# Minibinder design against a glutathione S-transferase

The target is a glutathione S-transferase from Alphaproteobacteria.

Target sequence: MIYKVLTADQLAEVERGGLMQAPVDIADGYVHFSTSKQVQETLSTWFWDQTGCVLVSVSSNDFGPDLKWEVSRGGDFFPHVYAEVREYHISSIWPLDEFDADGSPLAPEFVLRQPEPTSKPERKA

Starting binder: NEEEERMEFAKLVRPLVHEYAAKGLYVEFERRIDENGKPYYYVRILDKYGRLVALYLVRDGKIYRLK

In silico complex, binder last:
């Protein structure tokens, strides 16, 4: 599973039959996702003080070669999807109603315990 | 086709998702194929620790509560 944070407006667009995307996805030309081990940093960096967000999961297996693991901030591999992502790709939905002391939404503990996809490259290699 | 079938599932369960999201609960979908190639789904309602709160079967355009 790979994860994406959606604002309430972005989820509403997906439910109307639109694409799952944020402004940065449009600018970069692919859909940004995080693994279970990357999601809390994403929330802390980009979503502090934002209410009404949801965390959604999609299967990394739904995209075949359109899923690419690319090096980004911090030198780690991040999952990027070079395809349209829609409501029917959603495998789970996690409302983000809890926040840390700094105002970052908290990822659910069950999500944090999930393994990263086996397709993720090793950083040592 | 599979894409249309998955789209109809998402549409069918959206009110169920909204009901539990309003309660601070989480929703997980599991798609399965029966012996005849017919799709069906489990919909799991979970707490933040992954403990099962409710279970639904979705088959033939209908939603059945199992737990």
């Amino acid at each position: 599973m790979i994860y994406k944070v959606l604002t309430a407006d972005q989820l509403a667009e997906v439910e109307r039959g639109g694409l799952m995307q944020a402004p940065v996805d449009i600018a970069d030309g692919y859909v940004h996702f995080s693994t279970s081990k990357q999601v809390q940093e994403t929330l802390s960096t980009w979503f502090w003080d934002q209410t009404g967000c949801v965390l959604v999961s999609v299967s990394s297996n739904d995209f075949g070669p359109d899923l690419k693991w690319e090096v980004s901030r911090g030198g780690d591999f991040f999952p990027h999807v070079y395809a349209e992502v829609r409501e029917y790709h959603i495998s789970s939905i996690w409302p983000l109603d809890e926040f840390d002391a700094d105002g970052s939404p908290l990822a659910p503990e069950f999500v944090l315990r999930q393994p990263e996809p086996t397709s993720k490259p090793e950083r040592k290699a | 086709n599979e894409e249309e079938e998955r789209m109809e599932f998402a549409k069918l369960v959206r009110p169920l998702v909204h009901e539990y999201a309003a309660k601070g609960l989480y929703v997980e979908f599991e798609r399965r194929i029966d012996e005849n190639g017919k799709p069906y789904y489990y919909v799991r309602i979970l707490d933040k620790y992954g403990r099962l709160v409710a279970l639904y079967l979705v088959r033939d355009g209908k939603i059945y509560r199992l737990k």

All structures and effects on binding described here are computational predictions, with no experimental measurements behind them.

## The binder's first strand

The first step swaps binder tyrosine 26 to valine, and the design ranks worse. Tyr26 lies against the target's Trp94, Pro95 and Pro108, whereas valine reaches only Trp94. The small branched side chain probably cannot cover this patch of rings, and the starting design remains the parent sequence.

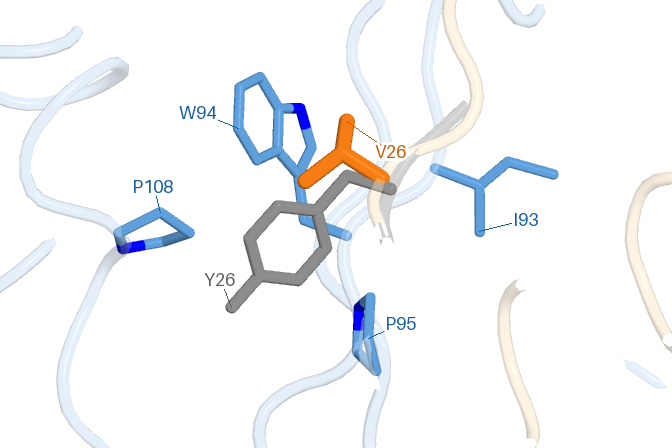
Tyrosine 26 to valine beside target Ile93, Trp94, Pro95 and Pro108, with the old side chain gray, the new one orange and target residues blue. Only one of the repeated predictions is pictured each time, with dashes for its possible hydrogen bonds; the discussion ignores those that don't recur across predictions.

Swapping glutamate 28 to arginine leaves the ranking about the same. Either side chain rests against target Ser92, and the indifference to reversed charge suggests that electrostatics count for little here. The parent sequence keeps Glu28.

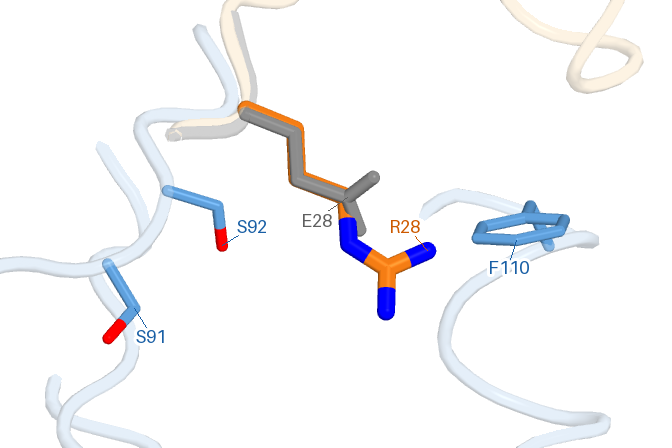
Glutamate 28 to arginine near target Ser91, Ser92 and Phe110.

With valine 27 to proline, the design ranks far worse and is dropped. Val27 hydrogen bonds backbone to backbone with target Ile93, pairing the binder's strand with the target's. Proline has no amide hydrogen and fits poorly in a strand, which may be why the variant cannot be placed reliably on the target.

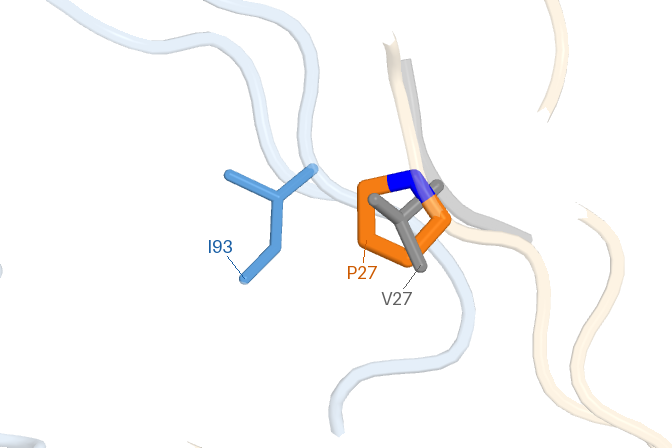
Valine 27 to proline beside target Ile93.

## Along the first helix

Alanine 21 to leucine is predicted to improve binding. Alanine only grazes target Pro95, while leucine settles against both Pro95 and Ile93, plausibly burying more nonpolar surface. Elsewhere, binder His18 gains contact with target Glu15, Val17 leaves target Ile93, and Lys48 loses its backbone bonds to target Glu109 and Phe110. The Leu21 design becomes the parent sequence.

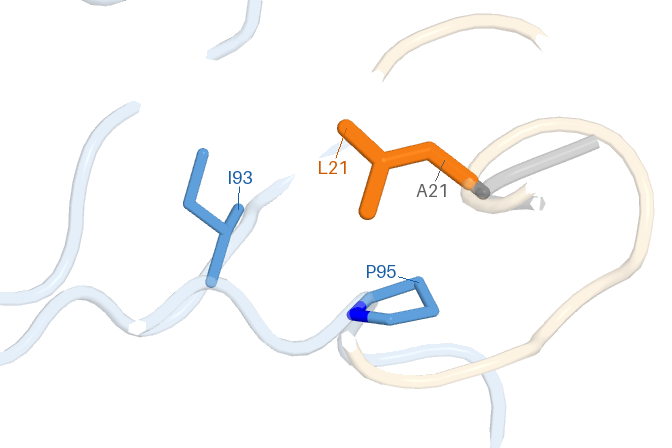
Alanine 21 to leucine beside target Ile93 and Pro95.

Next door, alanine 22 to lysine makes no appreciable difference to the ranking. Neither residue makes lasting contact with the target, and Ala22 stays.

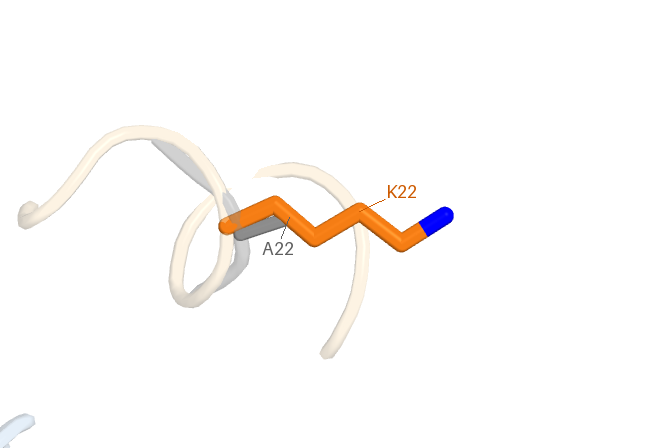
Alanine 22 to lysine, with no target residue close enough to draw.

The modelled interface deteriorates when glutamate 3 is swapped to leucine. Near the start of the helix, Glu3 both leans on target Tyr88 and hydrogen bonds to it. Leucine preserves only the packing, so the hydrogen bond seems worth having, and Glu3 is retained.

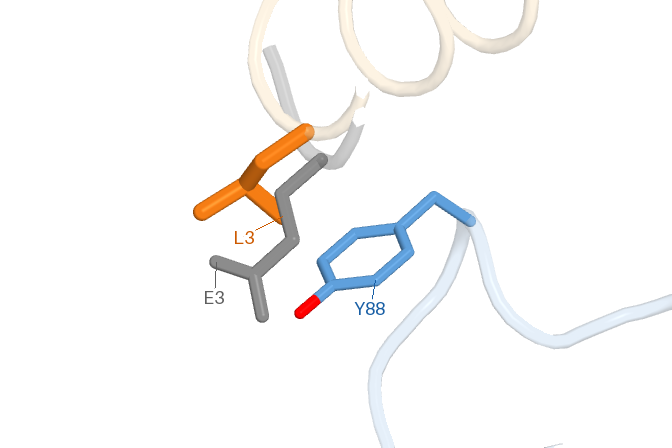
Glutamate 3 to leucine beside target Tyr88.

One turn along, arginine 6 to tyrosine ranks worse. Arg6 forms a salt bridge with target Asp62, hydrogen bonds to the backbone of Tyr88 and lies against that residue. Tyrosine touches Glu87 and Tyr88 but makes neither polar link, and binder Met7 and Ala10 lose their contacts with Tyr88 and Glu87, respectively. These losses apparently outweigh the gains elsewhere, including a salt bridge from binder Arg14 to target Glu15. Arg6 stays.

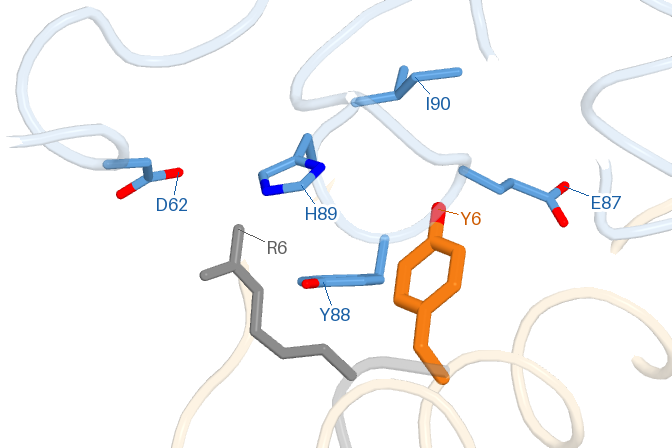
Arginine 6 to tyrosine among target Asp62, Glu87, Tyr88, His89 and Ile90.

## Strand, helix and loop

Back on the strand, glutamate 28 to serine ranks level with the parent sequence and is not adopted. Serine merely brushes target Ser91 and Ser92, while in the binder's loop Lys48 regains its backbone bonds and Tyr49 meets target Glu109. Position 28 does not appear to need a long side chain.

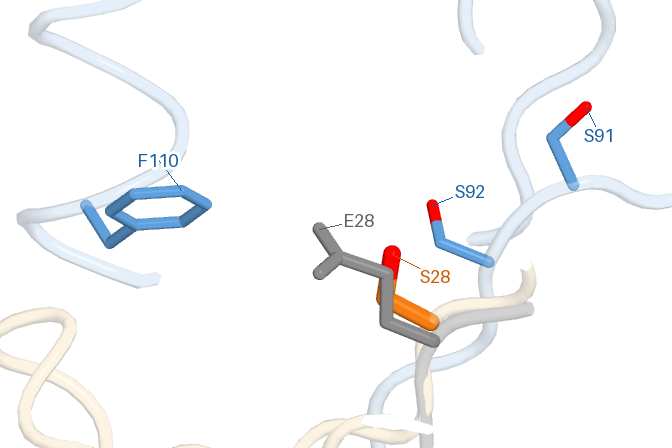
Glutamate 28 to serine near target Ser91, Ser92 and Phe110.

Arginine 14 to valine is predicted to impair binding severely. From the helix, Arg14 lies along target Glu15, hydrogen bonds to its backbone and makes a salt bridge with Glu87. Valine still touches Glu15, but it has neither the reach nor the charge to serve this acidic site, and it is a poorer helix former. The swap is discarded.

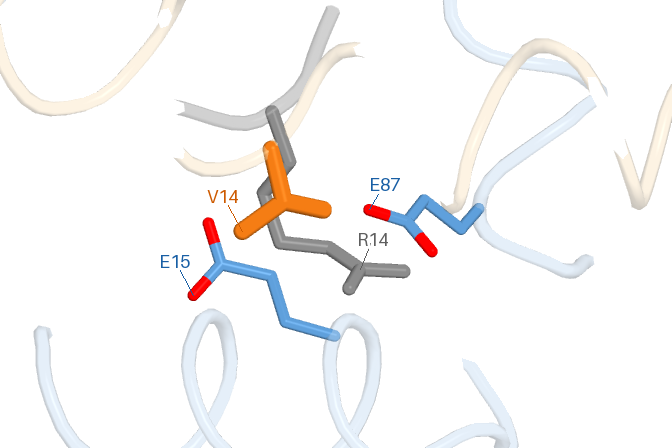
Arginine 14 to valine beside target Glu15 and Glu87.

The next step combines glutamate 5 to aspartate with tyrosine 49 to valine, and the design ranks better. Helix position 5 has no stable target contact before or after. In the loop, Tyr49 only skims target Glu109, and valine makes no lasting contact. Other residues rearrange: binder Glu28 gains a hydrogen bond to target Trp94, and Lys48 moves its salt bridge from target Glu98 to Asp97 while resting against Glu98. The benefit may be indirect and cannot be assigned to either swap. Both enter the parent sequence.

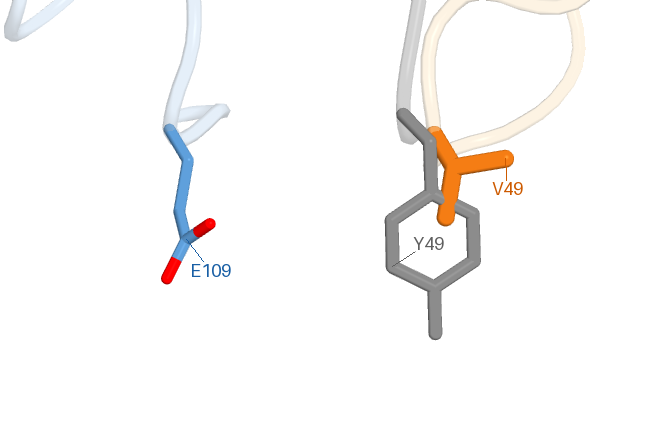
Tyrosine 49 to valine near target Glu109.

Pairing methionine 7 to tryptophan with alanine 10 to asparagine gives a design that ranks far worse. In the parent sequence, both helix residues sit against target Tyr88, and Ala10 also meets Glu87. Tryptophan hardly reaches target Gly17 and Glu87, and asparagine keeps only Glu87, so neither holds Tyr88. The salt bridge from binder Arg6 to target Asp62 and the hydrogen bond from Glu28 to Trp94 also disappear. The larger side chains may unseat the helix, though their separate effects are unknown. Neither is kept.

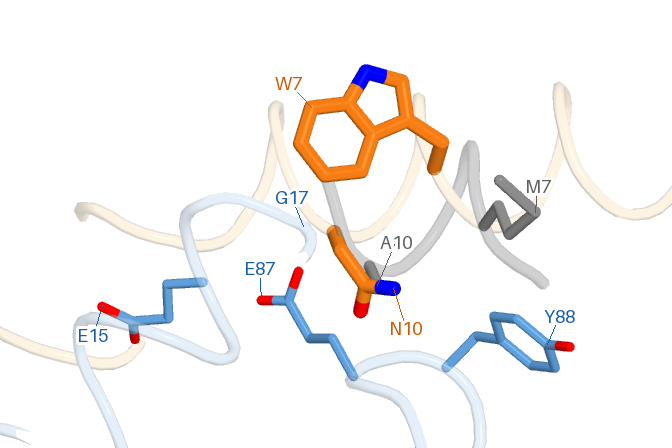
Methionine 7 to tryptophan and alanine 10 to asparagine near target Glu15, Gly17, Glu87 and Tyr88.

Alanine 22 to lysine, tried on the current parent sequence, again leaves the ranking essentially unchanged. This helix position still makes no lasting contact with the target, and it remains alanine.

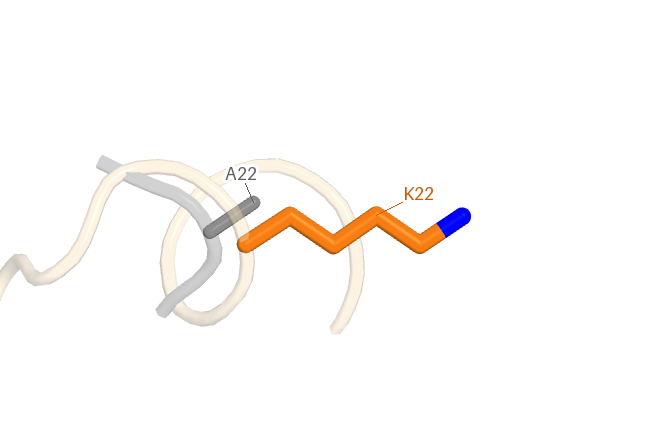
Alanine 22 to lysine, again with no target residue near enough to show.

## The strand beside target Trp94

Glutamate 28 to aspartate ranks about the same and is set aside. Glutamate touches target Ser92 and hydrogen bonds to Trp94, whereas the shorter aspartate hydrogen bonds to Ser92. Binder Tyr26 also loses a contact it has picked up with target Phe110. Together with the arginine and serine results, this marks position 28 as tolerant.

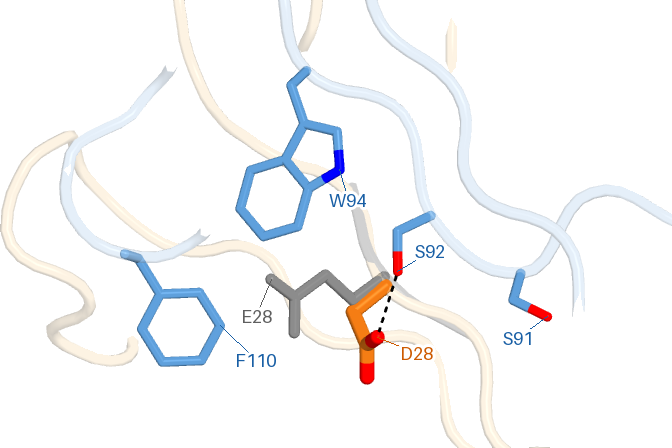
Glutamate 28 to aspartate near target Ser91, Ser92, Trp94 and Phe110.

Predicted binding holds roughly steady with tyrosine 26 to phenylalanine. The ring still covers target Trp94, Pro95 and Pro108, although its contact with Phe110 and the hydrogen bond from binder Glu28 to Trp94 lapse. Given the poorer result with valine, the ring seems to matter and the hydroxyl very little. The parent sequence keeps tyrosine.

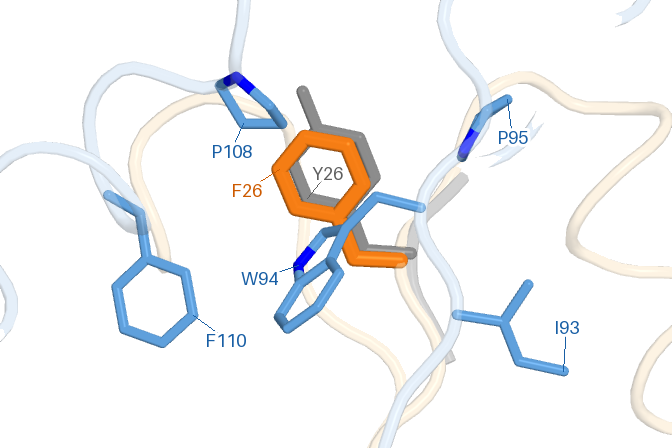
Tyrosine 26 to phenylalanine beside target Ile93, Trp94, Pro95, Pro108 and Phe110.

## The helix face and the loops

When arginine 14 is swapped to tryptophan, the modelled interface deteriorates. The indole lies against target Glu15, Glu87 and Ile93, but the salt bridge and the hydrogen bond to the target's backbone are gone. Binder Arg6 also stops packing against Tyr88, and Glu28 lets go of Ser92 and Trp94. Tryptophan's bulk may explain why it costs less than valine did, yet neither replaces arginine's polar contacts, and Arg14 stays.

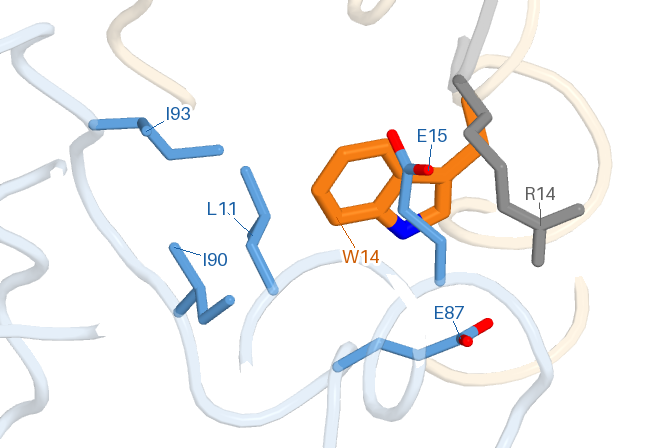
Arginine 14 to tryptophan among target Leu11, Glu15, Glu87, Ile90 and Ile93.

Glycine 50 to asparagine ranks better. This loop glycine has no lasting contact with the target, while asparagine lies against target Phe110. Binder Tyr26 gives up its own contact with Phe110, and Glu28 loses Ser92 and Trp94. The new side chain probably helps by covering the aromatic ring, and it may also steady the loop. Asn50 joins the parent sequence.

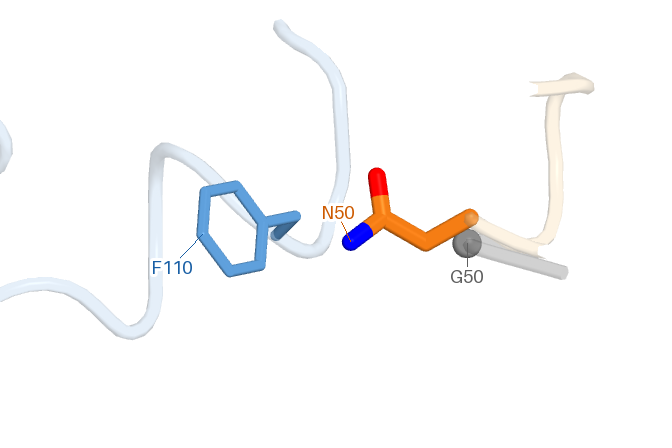
Glycine 50 to asparagine beside target Phe110.

Arginine 6 to histidine, together with glycine 24 to serine, is predicted to impair binding greatly. Histidine keeps the packing and the backbone hydrogen bond at target Tyr88 but loses the salt bridge to Asp62, and binder Met7 and Ala10 come away from Tyr88. In the loop after the helix, Gly24 only grazes target Pro95 and Asp97, whereas serine hydrogen bonds to Asp97. The lost salt bridge echoes the tyrosine swap at position 6, but serine may also strain a turn suited to glycine, so the cause remains unresolved. Neither swap is carried forward.

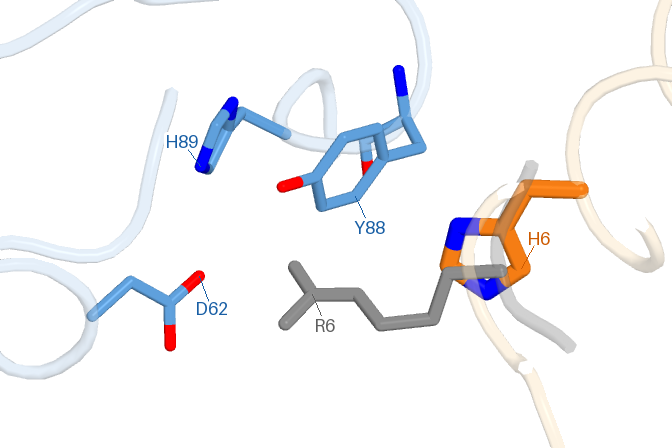
Arginine 6 to histidine near target Asp62, Tyr88 and His89.

## The whole interface

The best design carries glutamate 5 to aspartate, alanine 21 to leucine, tyrosine 49 to valine and glycine 50 to asparagine. It ranks far better than the start, and its interface is predicted with confidence.

Final binder: NEEEDRMEFAKLVRPLVHEYLAKGLYVEFERRIDENGKPYYYVRILDKVNRLVALYLVRDGKIYRLK

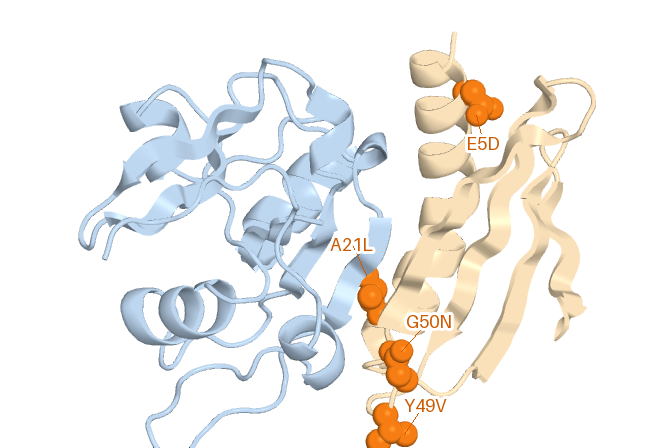
The final complex, with the target pale blue, the binder pale orange and side chains that differ from the start as orange spheres.

The predictions favor a binder whose helix keeps its polar anchors: Arg14 at target Glu15 and Glu87, Arg6 at Asp62 and Tyr88, and Glu3 hydrogen bonded to Tyr88. Binder Met7 and Ala10 complete the packing around that tyrosine. Alongside, they favor an intact strand pairing, with the backbones of binder Val27 and Phe29 bonded to target Ile93 and Ser91.

On the target's nonpolar surface, the models prefer leucine over alanine at binder position 21, against Ile93 and Pro95, and an aromatic ring at 26, over Trp94, Pro95 and Pro108. In the loop they prefer asparagine over glycine at 50, against Phe110, while binder Lys48 pairs with target Asp97. Positions 22 and 28 tolerate every swap tried. The predictions argue against proline at 27, a small side chain at 26, uncharged replacements for Arg6 or Arg14, loss of the hydrogen bond at 3, and enlarging positions 7 and 10 together.